Scientist: The target is late endosomal/lysosomal adaptor and MAPK and MTOR activator 4 from Spiruromorpha, possibly just one domain of it. Our design is a 90-residue minibinder.

The target sequence is: MDTSFSFLNHIPGQKGYIVVSNGCIVKSNGELENDESLAVNVQKMLSVGEPLVHIVGKIEKMTIVYPEHNLEVVRSGKYVFIVKKKTNT

The starting binder is: DSLILAGFHIKVIELPPKNGIPYFEIRIRLDPMADGKAKYAHIKDPAKRIEPLIFNFRDKPGITKKEVIEKISNKKYIAKLLKKLPKHKN

In silico complex, binder last:
């Protein structure tokens, strides 16, 4: 994994992002810069999905839908990526 | 293709297969307001209304949407886990 996470800067329409490793923010940018409470809340929502692995297949993506934006959440390796996007981008 | 667990509306949607493996979404409505009930009517700010929470996953080869729904609906502890989801702020 590119530890600069430069691919996140190139996501069309992103308004900010957070990268989490071992429960801690290791990089953040834009509208999500250092938003620790959001990172905690997203990790709590992911923890609901992880037990589903014993019932359904591996959860590959979680999306939290708000009226004017979405948070797209992907686990890859030891990282959790949280990306804020406008709904209409 | 929908069910109710612990007061949450859950919808399972089958998507095009990924690499020949069945691919699904589980959509969970966190605000019962979406089902016409007024339980969270006091939440007026659209930016604080989450609807829905979506999980995408692949399952085993050959599995059907009906089987996925049965797996989710048969587990009492899934209802308990859903109650741990963050609620709307006032």
């Amino acid at each position: 994994m590119d530890t600069s996470f430069s691919f996140l800067n190139h996501i069309p329409g992103q308004k900010g992002y957070i990268v989490v490793s071992n429960g801690c923010i290791v990089k953040s940018n834009g509208e999500l810069e250092n938003d620790e409470s959001l990172a905690v809340n997203v990790q709590k929502m992911l923890s609901v999905g992880e037990p589903l692995v014993h019932i359904v297949g591996k959860i590959e993506k979680m999306t939290i839908v708000y009226p004017e934006h979405n948070l797209e959440v992907v686990r890859s390796g030891k990282y959790v990526f949280i990306v804020k996007k406008k709904t209409n981008t | 293709d929908s069910l109710i667990l612990a007061g949450f509306h859950i919808k399972v949607i089958e998507l095009p297969p990924k690499n020949g493996i069945p691919y699904f979404e589980i959509r969970i409505r966190l605000d019962p307001m979406a089902d016409g009930k007024a339980k969270y009517a006091h939440i007026k700010d659209p930016a604080k209304r989450i609807e829905p929470l979506i999980f995408n996953f692949r399952d085993k080869p050959g599995i059907t949407k009906k089987e996925v729904i049965e797996k989710i609906s048969n587990k009492k502890y899934i209802a308990k886990l859903l109650k741990k989801l963050p609620k709307h702020k006032n």

Where do they meet?

Colleague: Binder strand 4 pairs with a target strand running from G57 to V65, while binder helices and loops cover the neighboring helical surface. All structures here are modeled, so every effect on binding is a prediction, not a measurement. Each round tests binder replacements against the parent, the best design so far.

Scientist: In helix 2, I78 rests against target I55. What does I78F do?

Colleague: It comes out ahead in the prediction and becomes the parent. F78 contacts target L52, suggesting that the ring reaches this hydrophobic surface better.

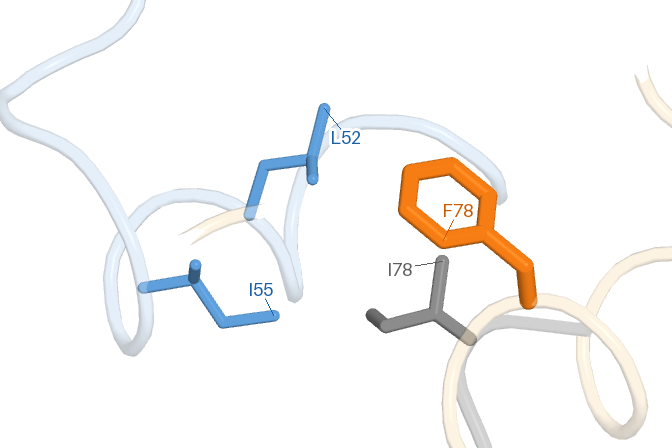
I78F is shown with target L52 and I55, with the old side chain gray, the new one orange and target residues blue. Throughout, dashed lines are the polar contacts of just the one model drawn; the discussion ignores those that don't recur across predictions.

Scientist: What about A47F with R58Q? Loop residue A47 grazes target Y66, and strand residue R58 forms a salt bridge with target E60.

Colleague: The pair falls far behind in the prediction, with no reliable pose. Added bulk or lost charge could be responsible, but the two cannot be separated.

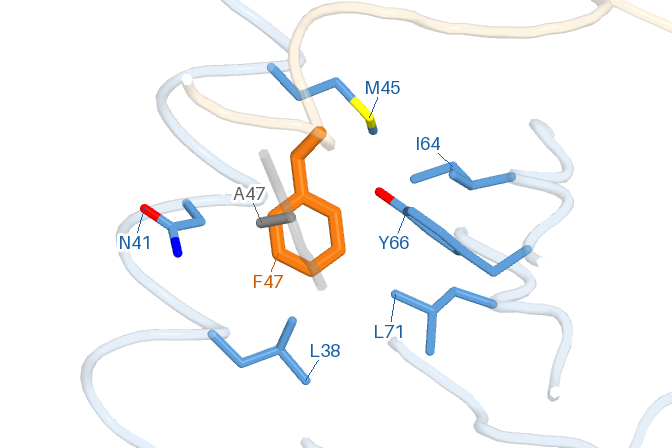
A47F is shown with target residues including M45, I64 and Y66.

Scientist: And L81A with K89I? In helix 2, L81 brushes target V48, while loop residue K89 has no stable contact.

Colleague: This comes out far ahead, and both are kept. A81 sits against target V48 and P51, and I89 against target M45 and Y66. Binder L85 also gains target M45, and binder H88 makes a backbone hydrogen bond to target N41. Nonpolar packing probably improves, though neither replacement can take sole credit.

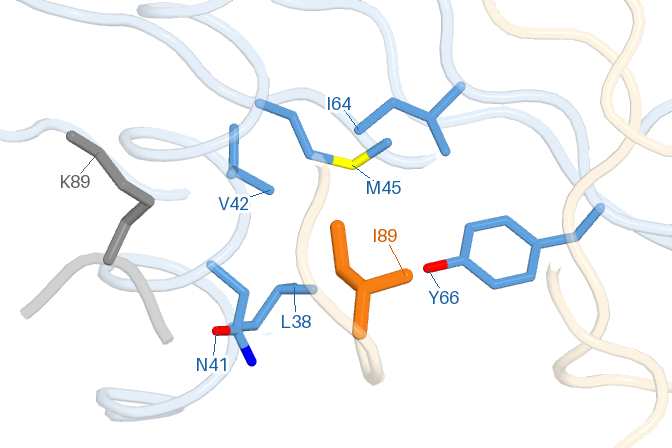
K89I is shown near target M45 and Y66, with the old binder overlaid on the new pose.

Scientist: With A81 against target V48 and P51, how does A81N fare?

Colleague: The prediction puts it behind the parent. N81 retains only target P51, and its polar amide probably suits this nonpolar patch poorly.

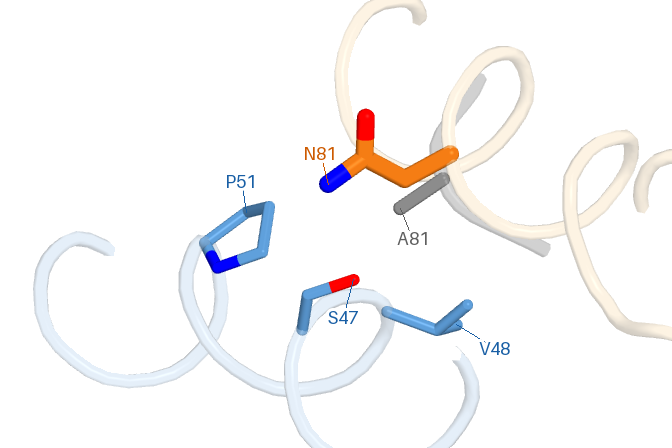
A81N appears beside target S47, V48 and P51.

Scientist: In strand 4, E51 shares a backbone hydrogen bond with target V65. What happens with E51W?

Colleague: It comes out far behind. W51 only skims V65, the bond is gone, and binder I50 loses target M45, I64 and Y66. The bulky indole may dislodge this end of the strand.

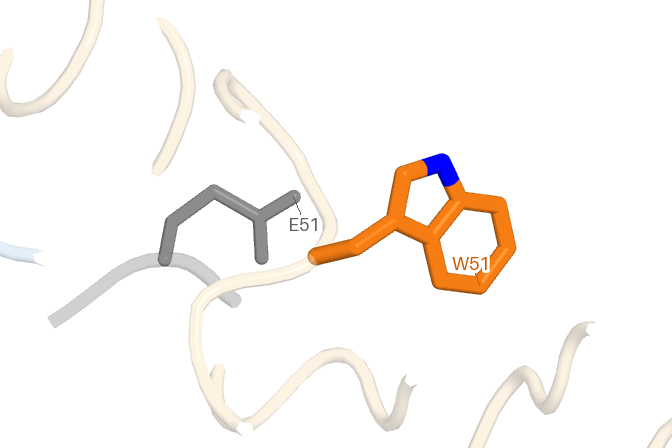
E51W is shown with the old binder overlaid on the new pose.

Scientist: Back at A81, on target V48 and P51, what about A81S?

Colleague: That lands behind in the prediction, so alanine stays. Serine keeps both contacts and hydrogen-bonds to the backbone of target V48. That bond may not repay the cost of stripping water from the hydroxyl.

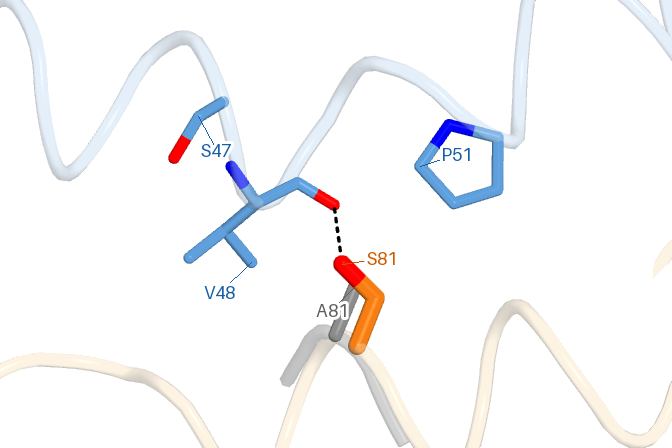
A81S appears beside target S47, V48 and P51.

Scientist: Loop residue I50 lies against target M45, I64 and Y66. How does I50P compare?

Colleague: It comes out ahead and is carried forward. P50 keeps target I64 and Y66, and binder I89 gains a backbone hydrogen bond to target N41. Proline may stiffen the entry into strand 4.

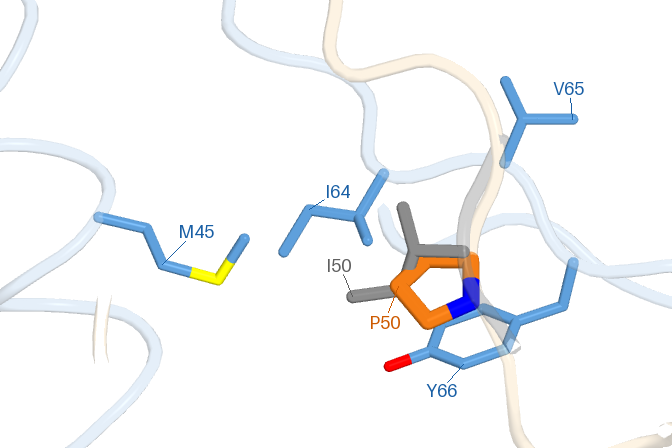
I50P is shown with target M45, I64, V65 and Y66.

Scientist: K75, in the loop between the helices, has no lasting target contact in this parent. What does K75S do?

Colleague: The design drops far behind in the prediction. S75 has no steady contact either, while binder P50, I72 and L82 lose target I64, L52 and V48, respectively. The effect looks indirect, perhaps through loop shape.

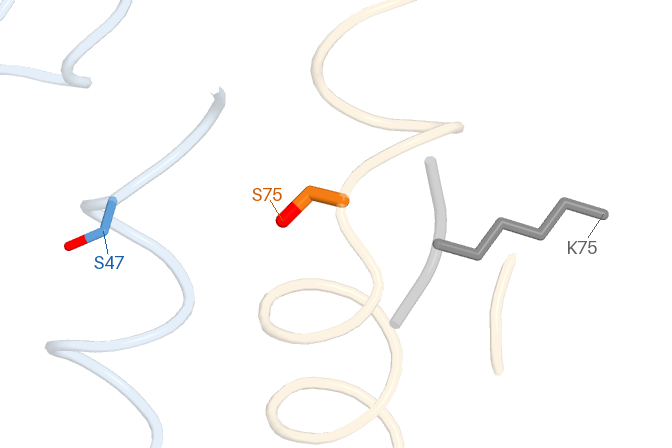
K75S is shown with target S47, with the old binder overlaid on the new pose.

Scientist: This round combines A81Y and P86Y. A81 touches target V48 and P51, and loop residue P86 touches target N41, K44 and M45. What follows?

Colleague: Together they come out far behind. Y81 keeps only target P51, and Y86 has no stable partner. Binder F78 gains target I55, but binder L53, I72 and L82 lose contacts. Either ring, or both, may be too large to fit.

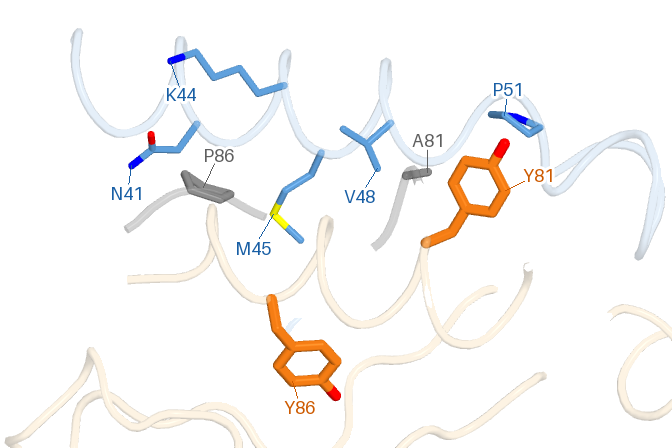
A81Y and P86Y appear with target N41, K44, M45, V48 and P51.

Scientist: Strand residue P52 touches target V65 and pairs with its backbone. What about P52S?

Colleague: It runs about level with the parent, which stays. S52 preserves both interactions, so the proline ring seems dispensable. Contacts gained elsewhere, including binder F24 with target V56, bring no clear predicted benefit.

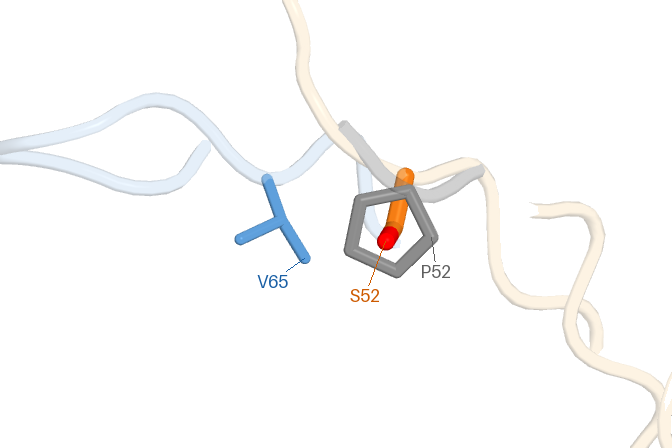
P52S is shown beside target V65.

Scientist: And P46T, where the loop proline just grazes target P67?

Colleague: The prediction hardly moves, and proline stays. Threonine also only grazes P67, suggesting a peripheral position.

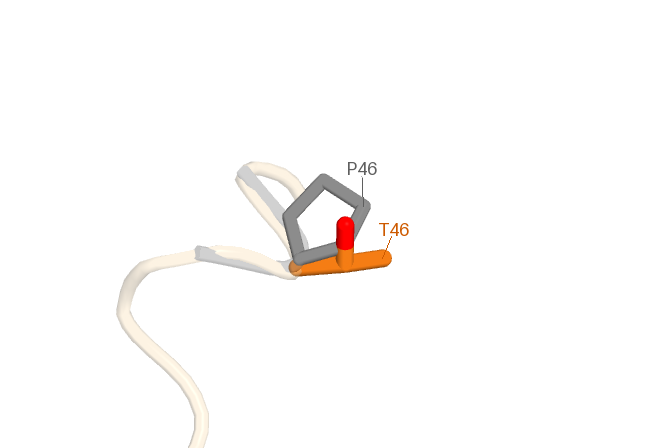
P46T is shown with no target residue close enough to draw.

Scientist: At the end of strand 4, D59 lightly touches target V56 and G57. How does D59G fare?

Colleague: It comes out ahead in the prediction and joins the parent. G59 makes the same light contacts, but binder I54, F55 and F57 gain target V65, L46 and G57, respectively. Binder K18 loses its salt bridge to target E60, and binder I26 and I72 lose target L52. Glycine's flexibility may let the strand settle enough to outweigh those losses.

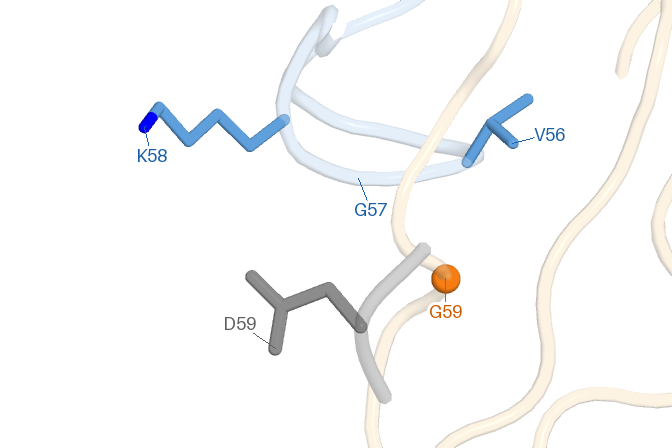
D59G appears with target V56, G57 and K58.

Scientist: Loop residue Y40 only brushes target M45. What happens with Y40G?

Colleague: The prediction leaves it far behind. G40 has no steady contact, and binder F55, A81 and P86 lose target V48, P51 and K44, respectively, although binder I89 gains target I64 and Y66. The tyrosine may support the binder's own fold.

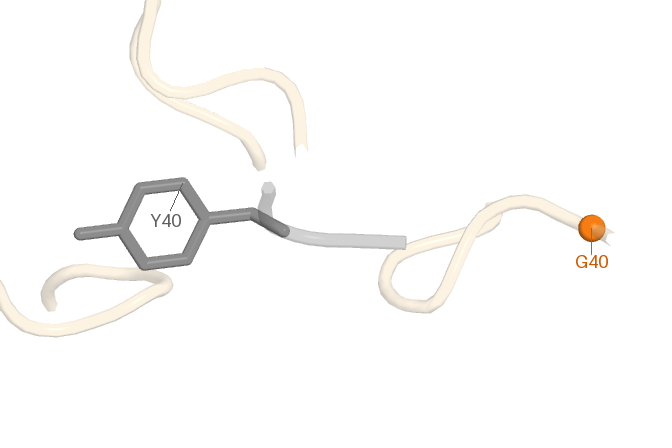
Y40G is shown with the old binder overlaid on the new pose.

Scientist: In helix 1, I72 leans on target V56. And I72L?

Colleague: The two come out about even, so isoleucine remains. L72 meets target L52 instead, and some strand 4 packing is lost. One hydrophobic contact may stand in for another.

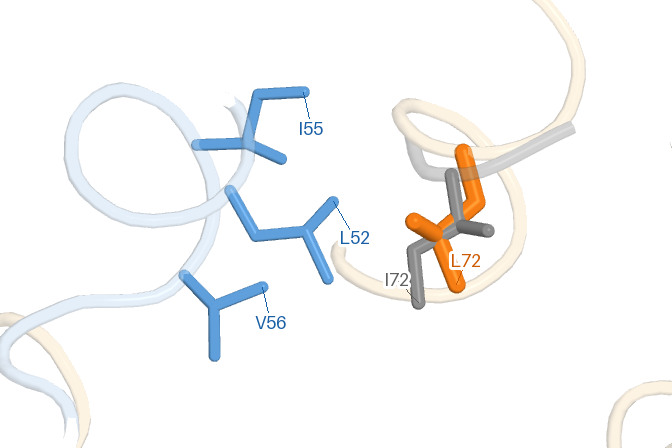
I72L is shown with target L52, I55 and V56.

Scientist: Binder R58 pairs with the backbone of target K58 and lies against target E60. What does R58K change?

Colleague: Very little in the prediction, and arginine stays. Lysine keeps both interactions, probably because it too offers a long, positive side chain beside the glutamate.

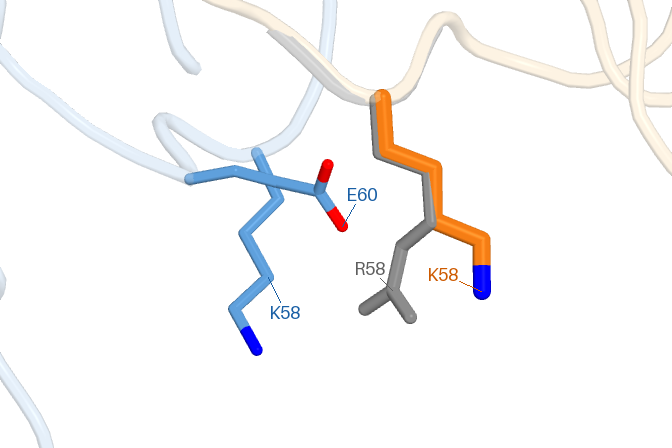
R58K appears beside target K58 and E60.

Scientist: Loop residue H88 makes a backbone hydrogen bond to target N41. What about H88Y?

Colleague: It comes out roughly level and is not kept. Y88 retains the bond, which presumably depends little on the side chain. Binder I72 gains target L52, while strand 4 sheds some contacts.

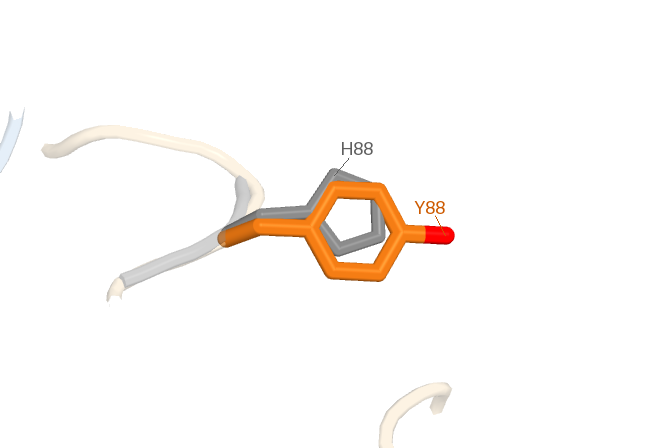
H88Y is shown with no target residue close enough to draw.

Scientist: In helix 2, Y77 rests on target P51. How does Y77F compare?

Colleague: The prediction is about even, leaving the parent unchanged. F77 touches target P51 and I55, while binder I54 and F57 lose some packing. The hydroxyl appears unnecessary.

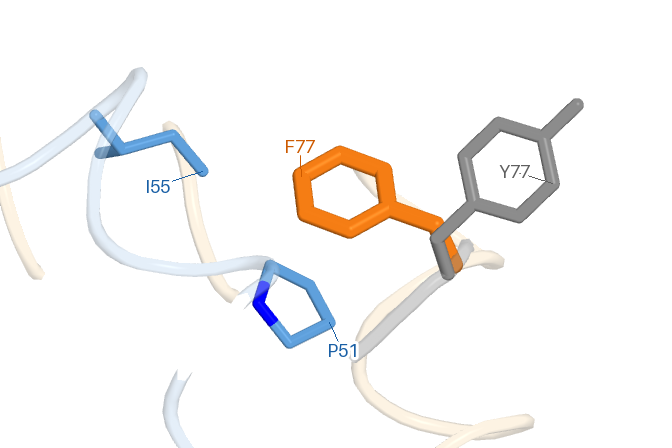
Y77F is shown with target P51 and I55.

Scientist: Which design is best overall?

Colleague: The one carrying I50P, D59G, I78F, L81A and K89I. It comes out far ahead of the start in the prediction, with a confidently modeled interface.

Its sequence is: DSLILAGFHIKVIELPPKNGIPYFEIRIRLDPMADGKAKYAHIKDPAKRPEPLIFNFRGKPGITKKEVIEKISNKKYFAKALKKLPKHIN

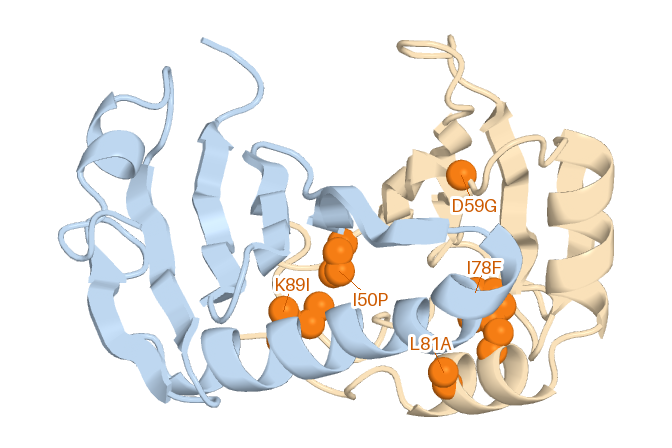
The final complex shows the target in pale blue, the binder in pale orange and side chains differing from the start as orange spheres.

Scientist: So what does this target want from a binder?

Colleague: The predictions favor backbone pairing from binder positions 51 to 58 along the target strand, with hydrophobic L53, F55 and F57 covering target M45, L52, I59 and M62. They favor proline entering that strand at 50 and glycine ending it at 59. Arginine or lysine serves at 58, beside target E60.

Against the target's helical surface, they favor an aromatic ring at binder position 78 and a small nonpolar residue at 81. Binder P86 and I89 cover target M45, though neither is tested alone. They disfavor polar side chains at 81, tryptophan at 51, and the pairs A47F with R58Q and A81Y with P86Y. They also favor keeping binder Y40 and K75, which seem to matter more than their direct contacts suggest.